Student: The target is cleavage and polyadenylation specificity factor subunit 5: MSVVPPNRSQTGWPRGVNQFGMREEFDKIGMRRTVEGVLIVHEHRLPHVLLLQLGTTFFKLPGGELNPGEDEVEGLKRLMTEILGRQDGVLQDWVIDDCIGNWWRPNFEPPQYPYIPAHITKPKEHKKLFLVQLQEKALFAVPKNYKLVAAPLFELYDNAPGYGPIISSLPQLLSRFNFIYN

The starting design is a 70-residue minibinder: LLTARAERPEDPTYPRLPFRMMVLAKRLGASLRDAQRFFEYVSSLPSEAAKIRFLRREVARFEAELRRRQ

How does it sit on the target?

Tutor: Every structure and every effect on binding here comes from computation rather than experiment. The binder's first strand, L2 to E7, makes backbone hydrogen bonds with target I40, H42, N178, I180 and N182. Its first helix lays F19, M22, V23 and K26 against the surface around target F154 and Y157. Its second helix runs from target F154 toward H44, R45 and L46. Each variant is compared with the best design so far, the template.

Student: A colleague thinks E48F binds more poorly than the template. Is that true?

Tutor: Yes, it is predicted to. Binder E48, in the third helix, only grazes target N178, and the phenylalanine finds no steady partner. Binder P9 also stops packing on target R176, and binder K26 on target Y157.

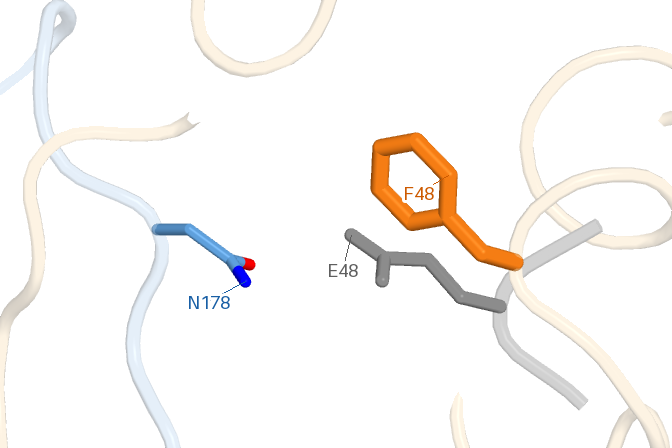
E48F beside target N178, with the old side chain gray, the new one orange and the target's residues blue. In every panel, a dashed line is a polar contact in that particular model; the text counts only contacts that most of the models share.

Student: Quick check on K26L: gain, loss or wash?

Tutor: A large predicted loss. Binder K26 lies against target F154 and Y157 and hydrogen-bonds to the backbone of F154, E155 and Y157. Leucine's side chain cannot donate such bonds, which may be why the binder can no longer be placed reliably.

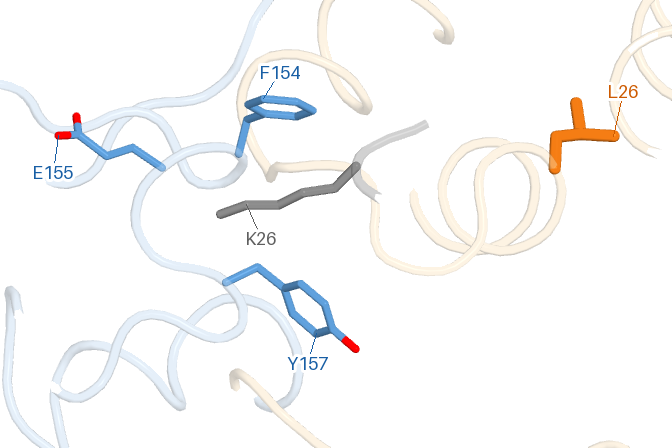
K26L laid onto the template's pose, with target F154, E155 and Y157.

Student: Would S31W count as an affinity-maturing mutation?

Tutor: No, computed affinity erodes sharply. Binder S31, in the loop before the second helix, just brushes target F154. With tryptophan the binding arrangement becomes uncertain, perhaps because this turn cannot accommodate so large a ring.

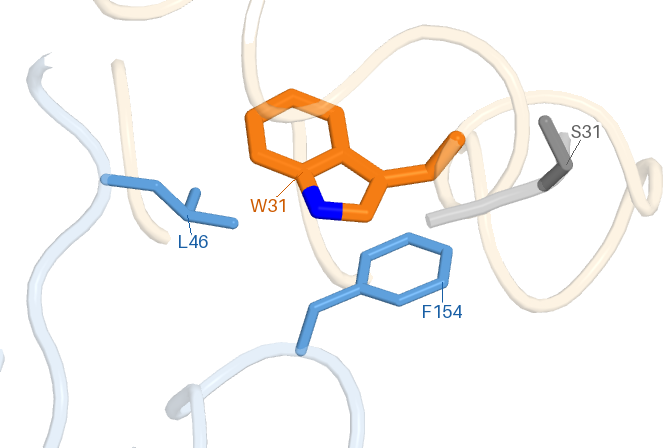
S31W with target L46 and F154.

Student: Following F19L, how does the binder compare with the template?

Tutor: It is expected to bind worse. The ring of binder F19 rests against target Y157, P171, Q172 and S175. The variant has no dependable pose, but a smaller, branched leucine plausibly covers that patch less well.

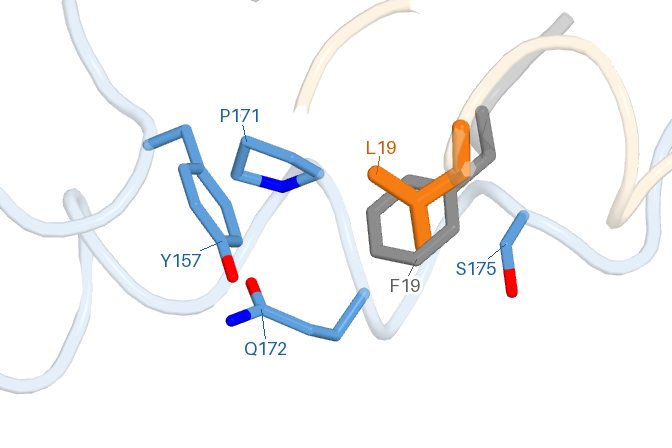
F19L with target Y157, P171, Q172 and S175.

Student: Does L1N strengthen binding?

Tutor: No, modelled binding stays about the same. Binder L1 touches target V41, E43 and A150, whereas asparagine holds no lasting contact. That packing at the chain's tip seems dispensable, though the template keeps its leucine.

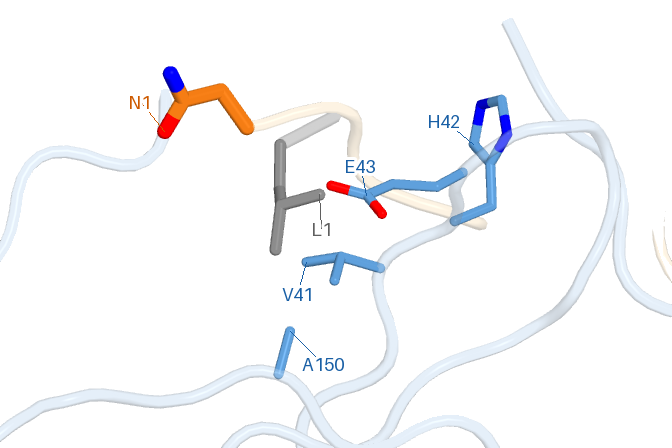
L1N with target V41, H42, E43 and A150.

Student: My colleague expects L32F to weaken binding. Do the predictions agree?

Tutor: Yes, by a wide margin. Binder L32, in the second helix, nestles against target P152 and F154. With phenylalanine no convincing complex emerges, suggesting that the space suits leucine's shape better than a bulkier, rigid ring.

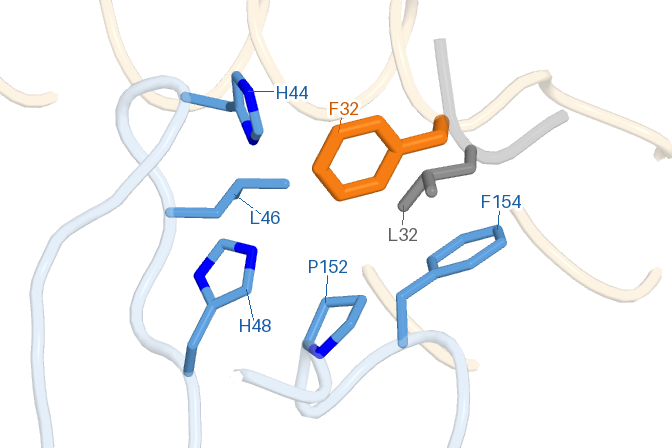
L32F with target H44, L46, H48, P152 and F154.

Student: Is K26A a gain, a loss or a wash?

Tutor: A large computed loss, with the binder's placement left in doubt. Alanine removes both the long chain lying on target F154 and Y157 and the amine that bonds to the target backbone. Since leucine also fares badly, hydrocarbon alone seems insufficient here.

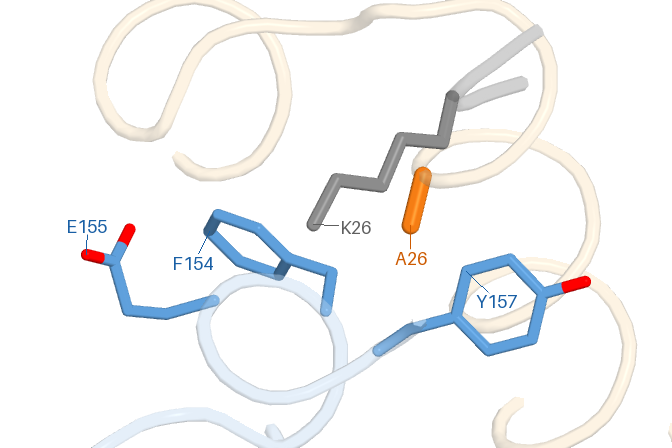
K26A with target F154, E155 and Y157.

Student: Would M22Q mature affinity?

Tutor: No, predicted affinity falls steeply. Binder M22 sits against target L153, F154 and Y157, and the variant has no reliable fit. Glutamine is similar in length, but its polar amide is probably costly to bury on this hydrophobic patch.

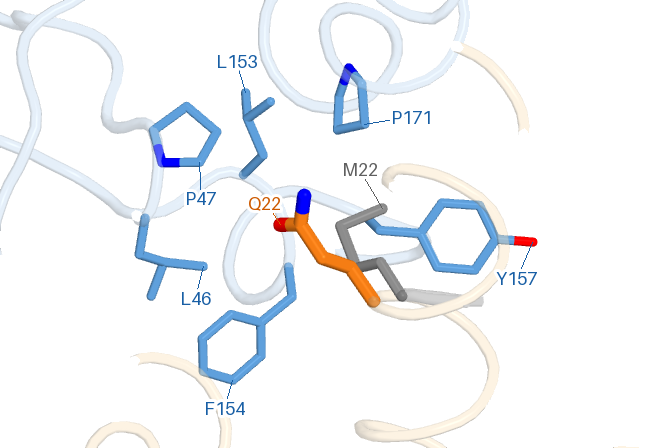
M22Q with nearby target residues, including L153, F154 and Y157.

Student: How does the binder compare after A25G?

Tutor: It is predicted to bind comparably, so the template stands. Binder A25, in the first helix, only skims target F154, and glycine has no steady contact. Binder P9 leaves target R176 and binder K26 loses its bond to target E155, apparently at little cost.

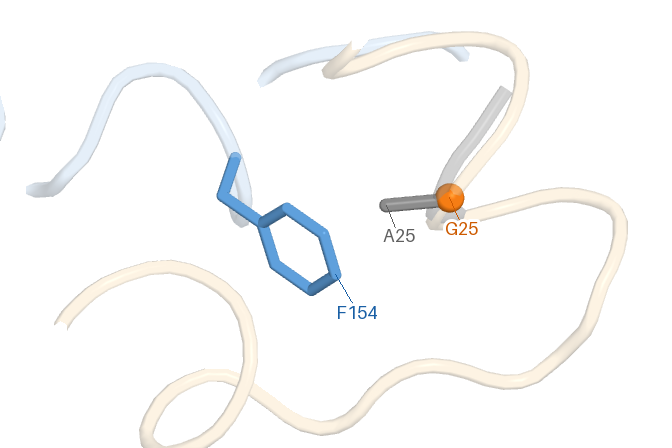
A25G beside target F154.

Student: Does L2G make binding stronger?

Tutor: Yes, in the prediction, and this variant becomes the template. Glycine gives up leucine's packing on target H42 but keeps the strand's backbone hydrogen bond to it. Neighboring binder T3 gains packing on target L134 and E136, while binder P9 loses target R176. Removing the side chain may let the strand settle more closely.

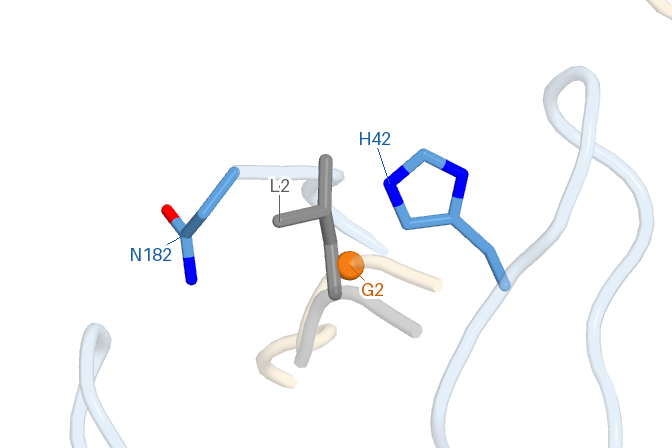
L2G with target H42 and N182.

Student: On this template, my colleague thinks K26L binds more poorly. Is that so?

Tutor: Yes, it is modelled as far weaker. Here the lysine bonds to the backbone of target F154 and Y157 and packs against both. Leucine again leaves the pose unresolved, so the altered strand does not appear to compensate.

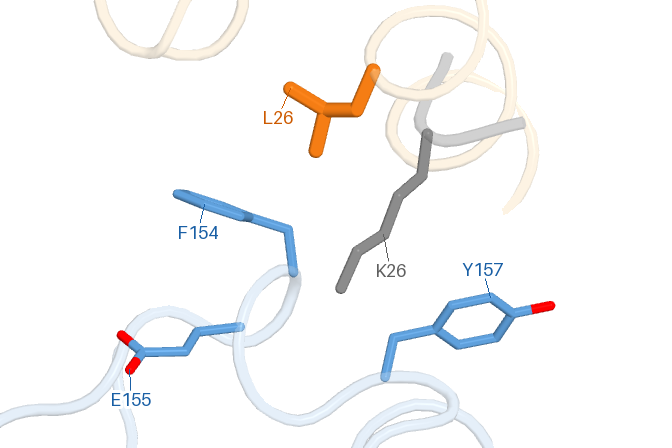
K26L with target F154, E155 and Y157.

Student: And S43D: gain, loss or wash?

Tutor: A predicted wash, so serine stays. Binder S43, in the second helix, leans on target R45. Aspartate keeps that contact and adds a salt bridge, but the cost of pulling water away from both charges may cancel the benefit.

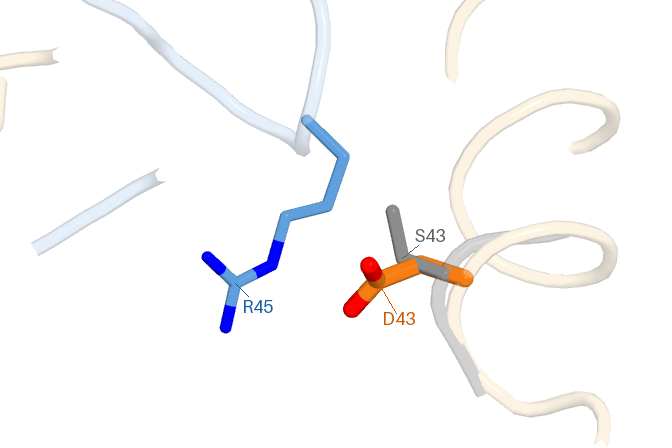
S43D beside target R45.

Student: Is R16A affinity-maturing?

Tutor: No, it lowers the expected affinity. Binder R16, early in the first helix, hydrogen-bonds to target S175, which alanine hardly reaches. Binder Y14 also loses its packing on target N178, so the long arginine may help seat this whole stretch.

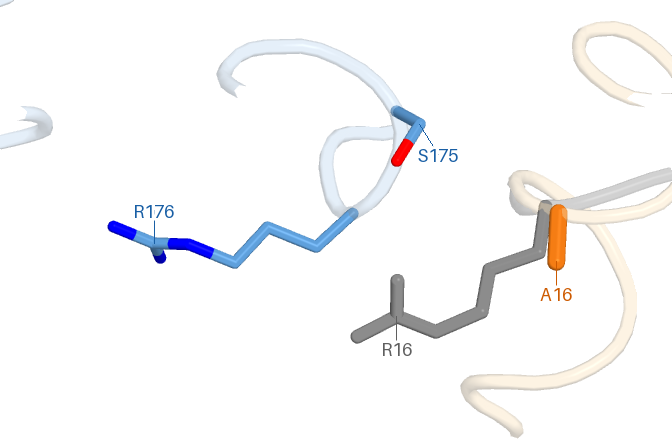
R16A with target S175 and R176.

Student: Where does A30I leave the binder relative to the template?

Tutor: Predicted binding is worse. Either side chain at this loop position makes only glancing contact with target F154, and binder E40 even gains packing on target R45. The contacts don't explain the decline.

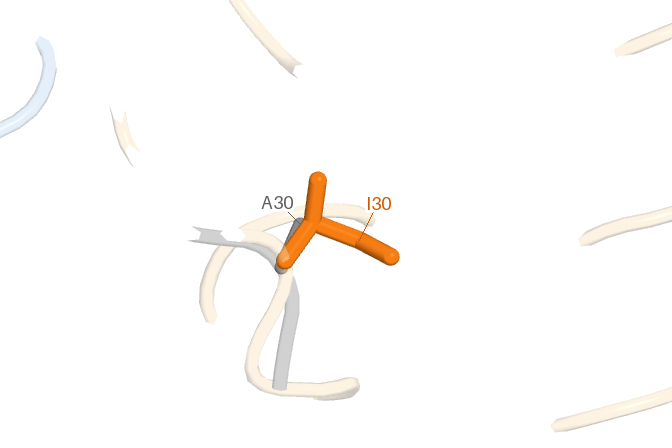
A30I, with no target residue close enough to be drawn.

Student: Does M21Q strengthen binding?

Tutor: No, computed binding weakens. Neither residue at this first-helix position steadily touches the target. Binder T3 gains a hydrogen bond to the backbone of target Q135, while binder Y14 comes off target N178. The effect is presumably indirect, perhaps through the binder's own packing.

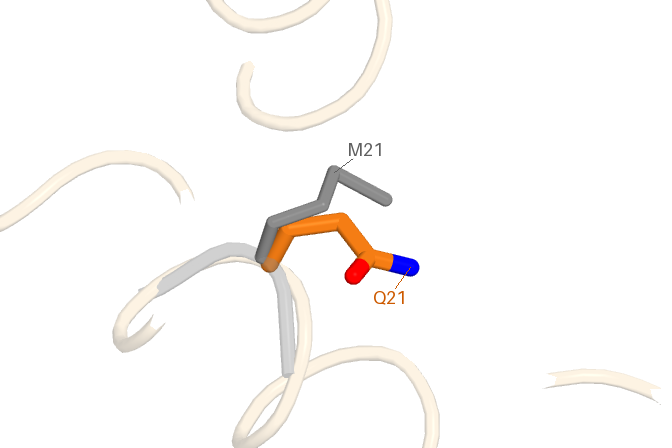
M21Q, with no target residue near enough to show.

Student: My colleague suspects A25M binds more poorly than the template. Does it?

Tutor: No, it is predicted to bind more strongly, and it joins L2G in the template. Alanine has no steady target contact here, and methionine only just reaches target F154. Elsewhere, binder L1 gains packing on target A150, and binder F39 and E40 on target R45. The longer side chain may subtly adjust how the helices sit.

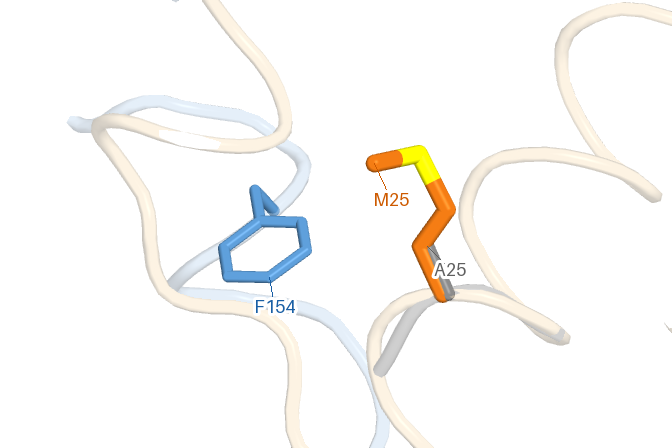
A25M beside target F154.

Student: What about P18V: gain, loss or wash?

Tutor: A modelled gain, carried forward with L2G/A25M. Neither proline nor valine holds a target contact. Binder P15 now packs on target N178, although binder R16 loses its bond to target S175 and binder F39 leaves target R45. Replacing proline restores a backbone amide hydrogen and may relax the start of the first helix.

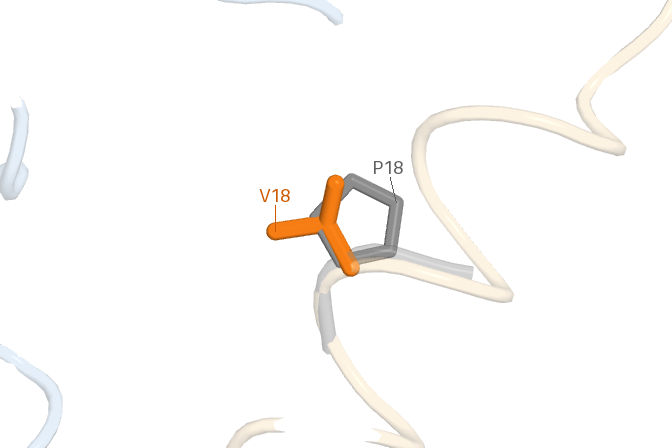
P18V, with no target residue within drawing range.

Student: Would S43E be considered affinity-maturing?

Tutor: No, predicted affinity stays flat and the template is unchanged. Glutamate keeps serine's contact with target R45 and also reaches target Y181. As with aspartate, an added contact here brings no clear return.

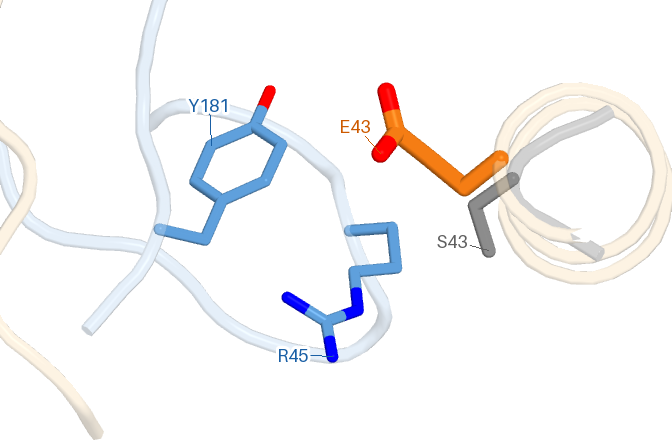
S43E with target R45 and Y181.

Student: Which design comes out best overall?

Tutor: L2G/P18V/A25M, which has a confidently modelled interface and is predicted to bind far better than the start: LGTARAERPEDPTYPRLVFRMMVLMKRLGASLRDAQRFFEYVSSLPSEAAKIRFLRREVARFEAELRRRQ

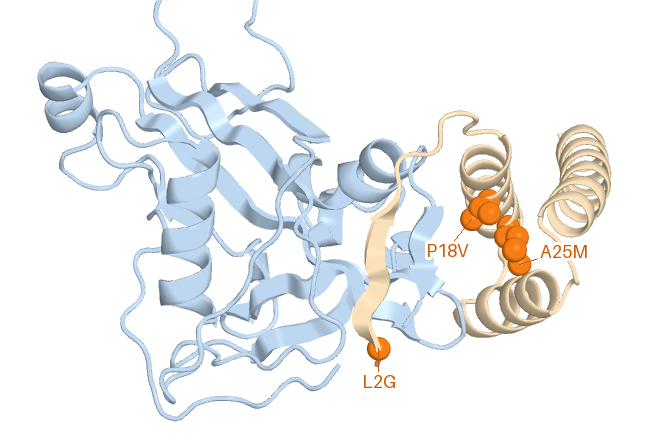
The whole final complex, with the target pale blue, the binder pale orange and the side chains that differ from the start as orange spheres.

Student: So what does this target want from a binder?

Tutor: The predictions favor a strand held by backbone hydrogen bonds to target I40, H42 and the stretch from N178 to N182, together with helices fitted closely around target F154 and Y157. On the binder, that means an aromatic ring at 19, a flexible hydrophobic chain at 22, a leucine-sized one at 32, and a lysine at 26 that both packs and bonds to the target backbone. Binder R16 and M21 also look worth keeping, though the arginine's hydrogen bond is not itself required.

The predicted gains come from positions beside the main contacts: glycine at 2, valine at 18 and methionine at 25, none with much side-chain contact of its own. Acidic residues at binder position 43 offer no clear advantage. The predictions argue against swapping K26 for plain hydrocarbon, shrinking R16 or F19, putting a polar amide at 21 or 22, and adding hydrophobic bulk at 30, 31, 32 or 48.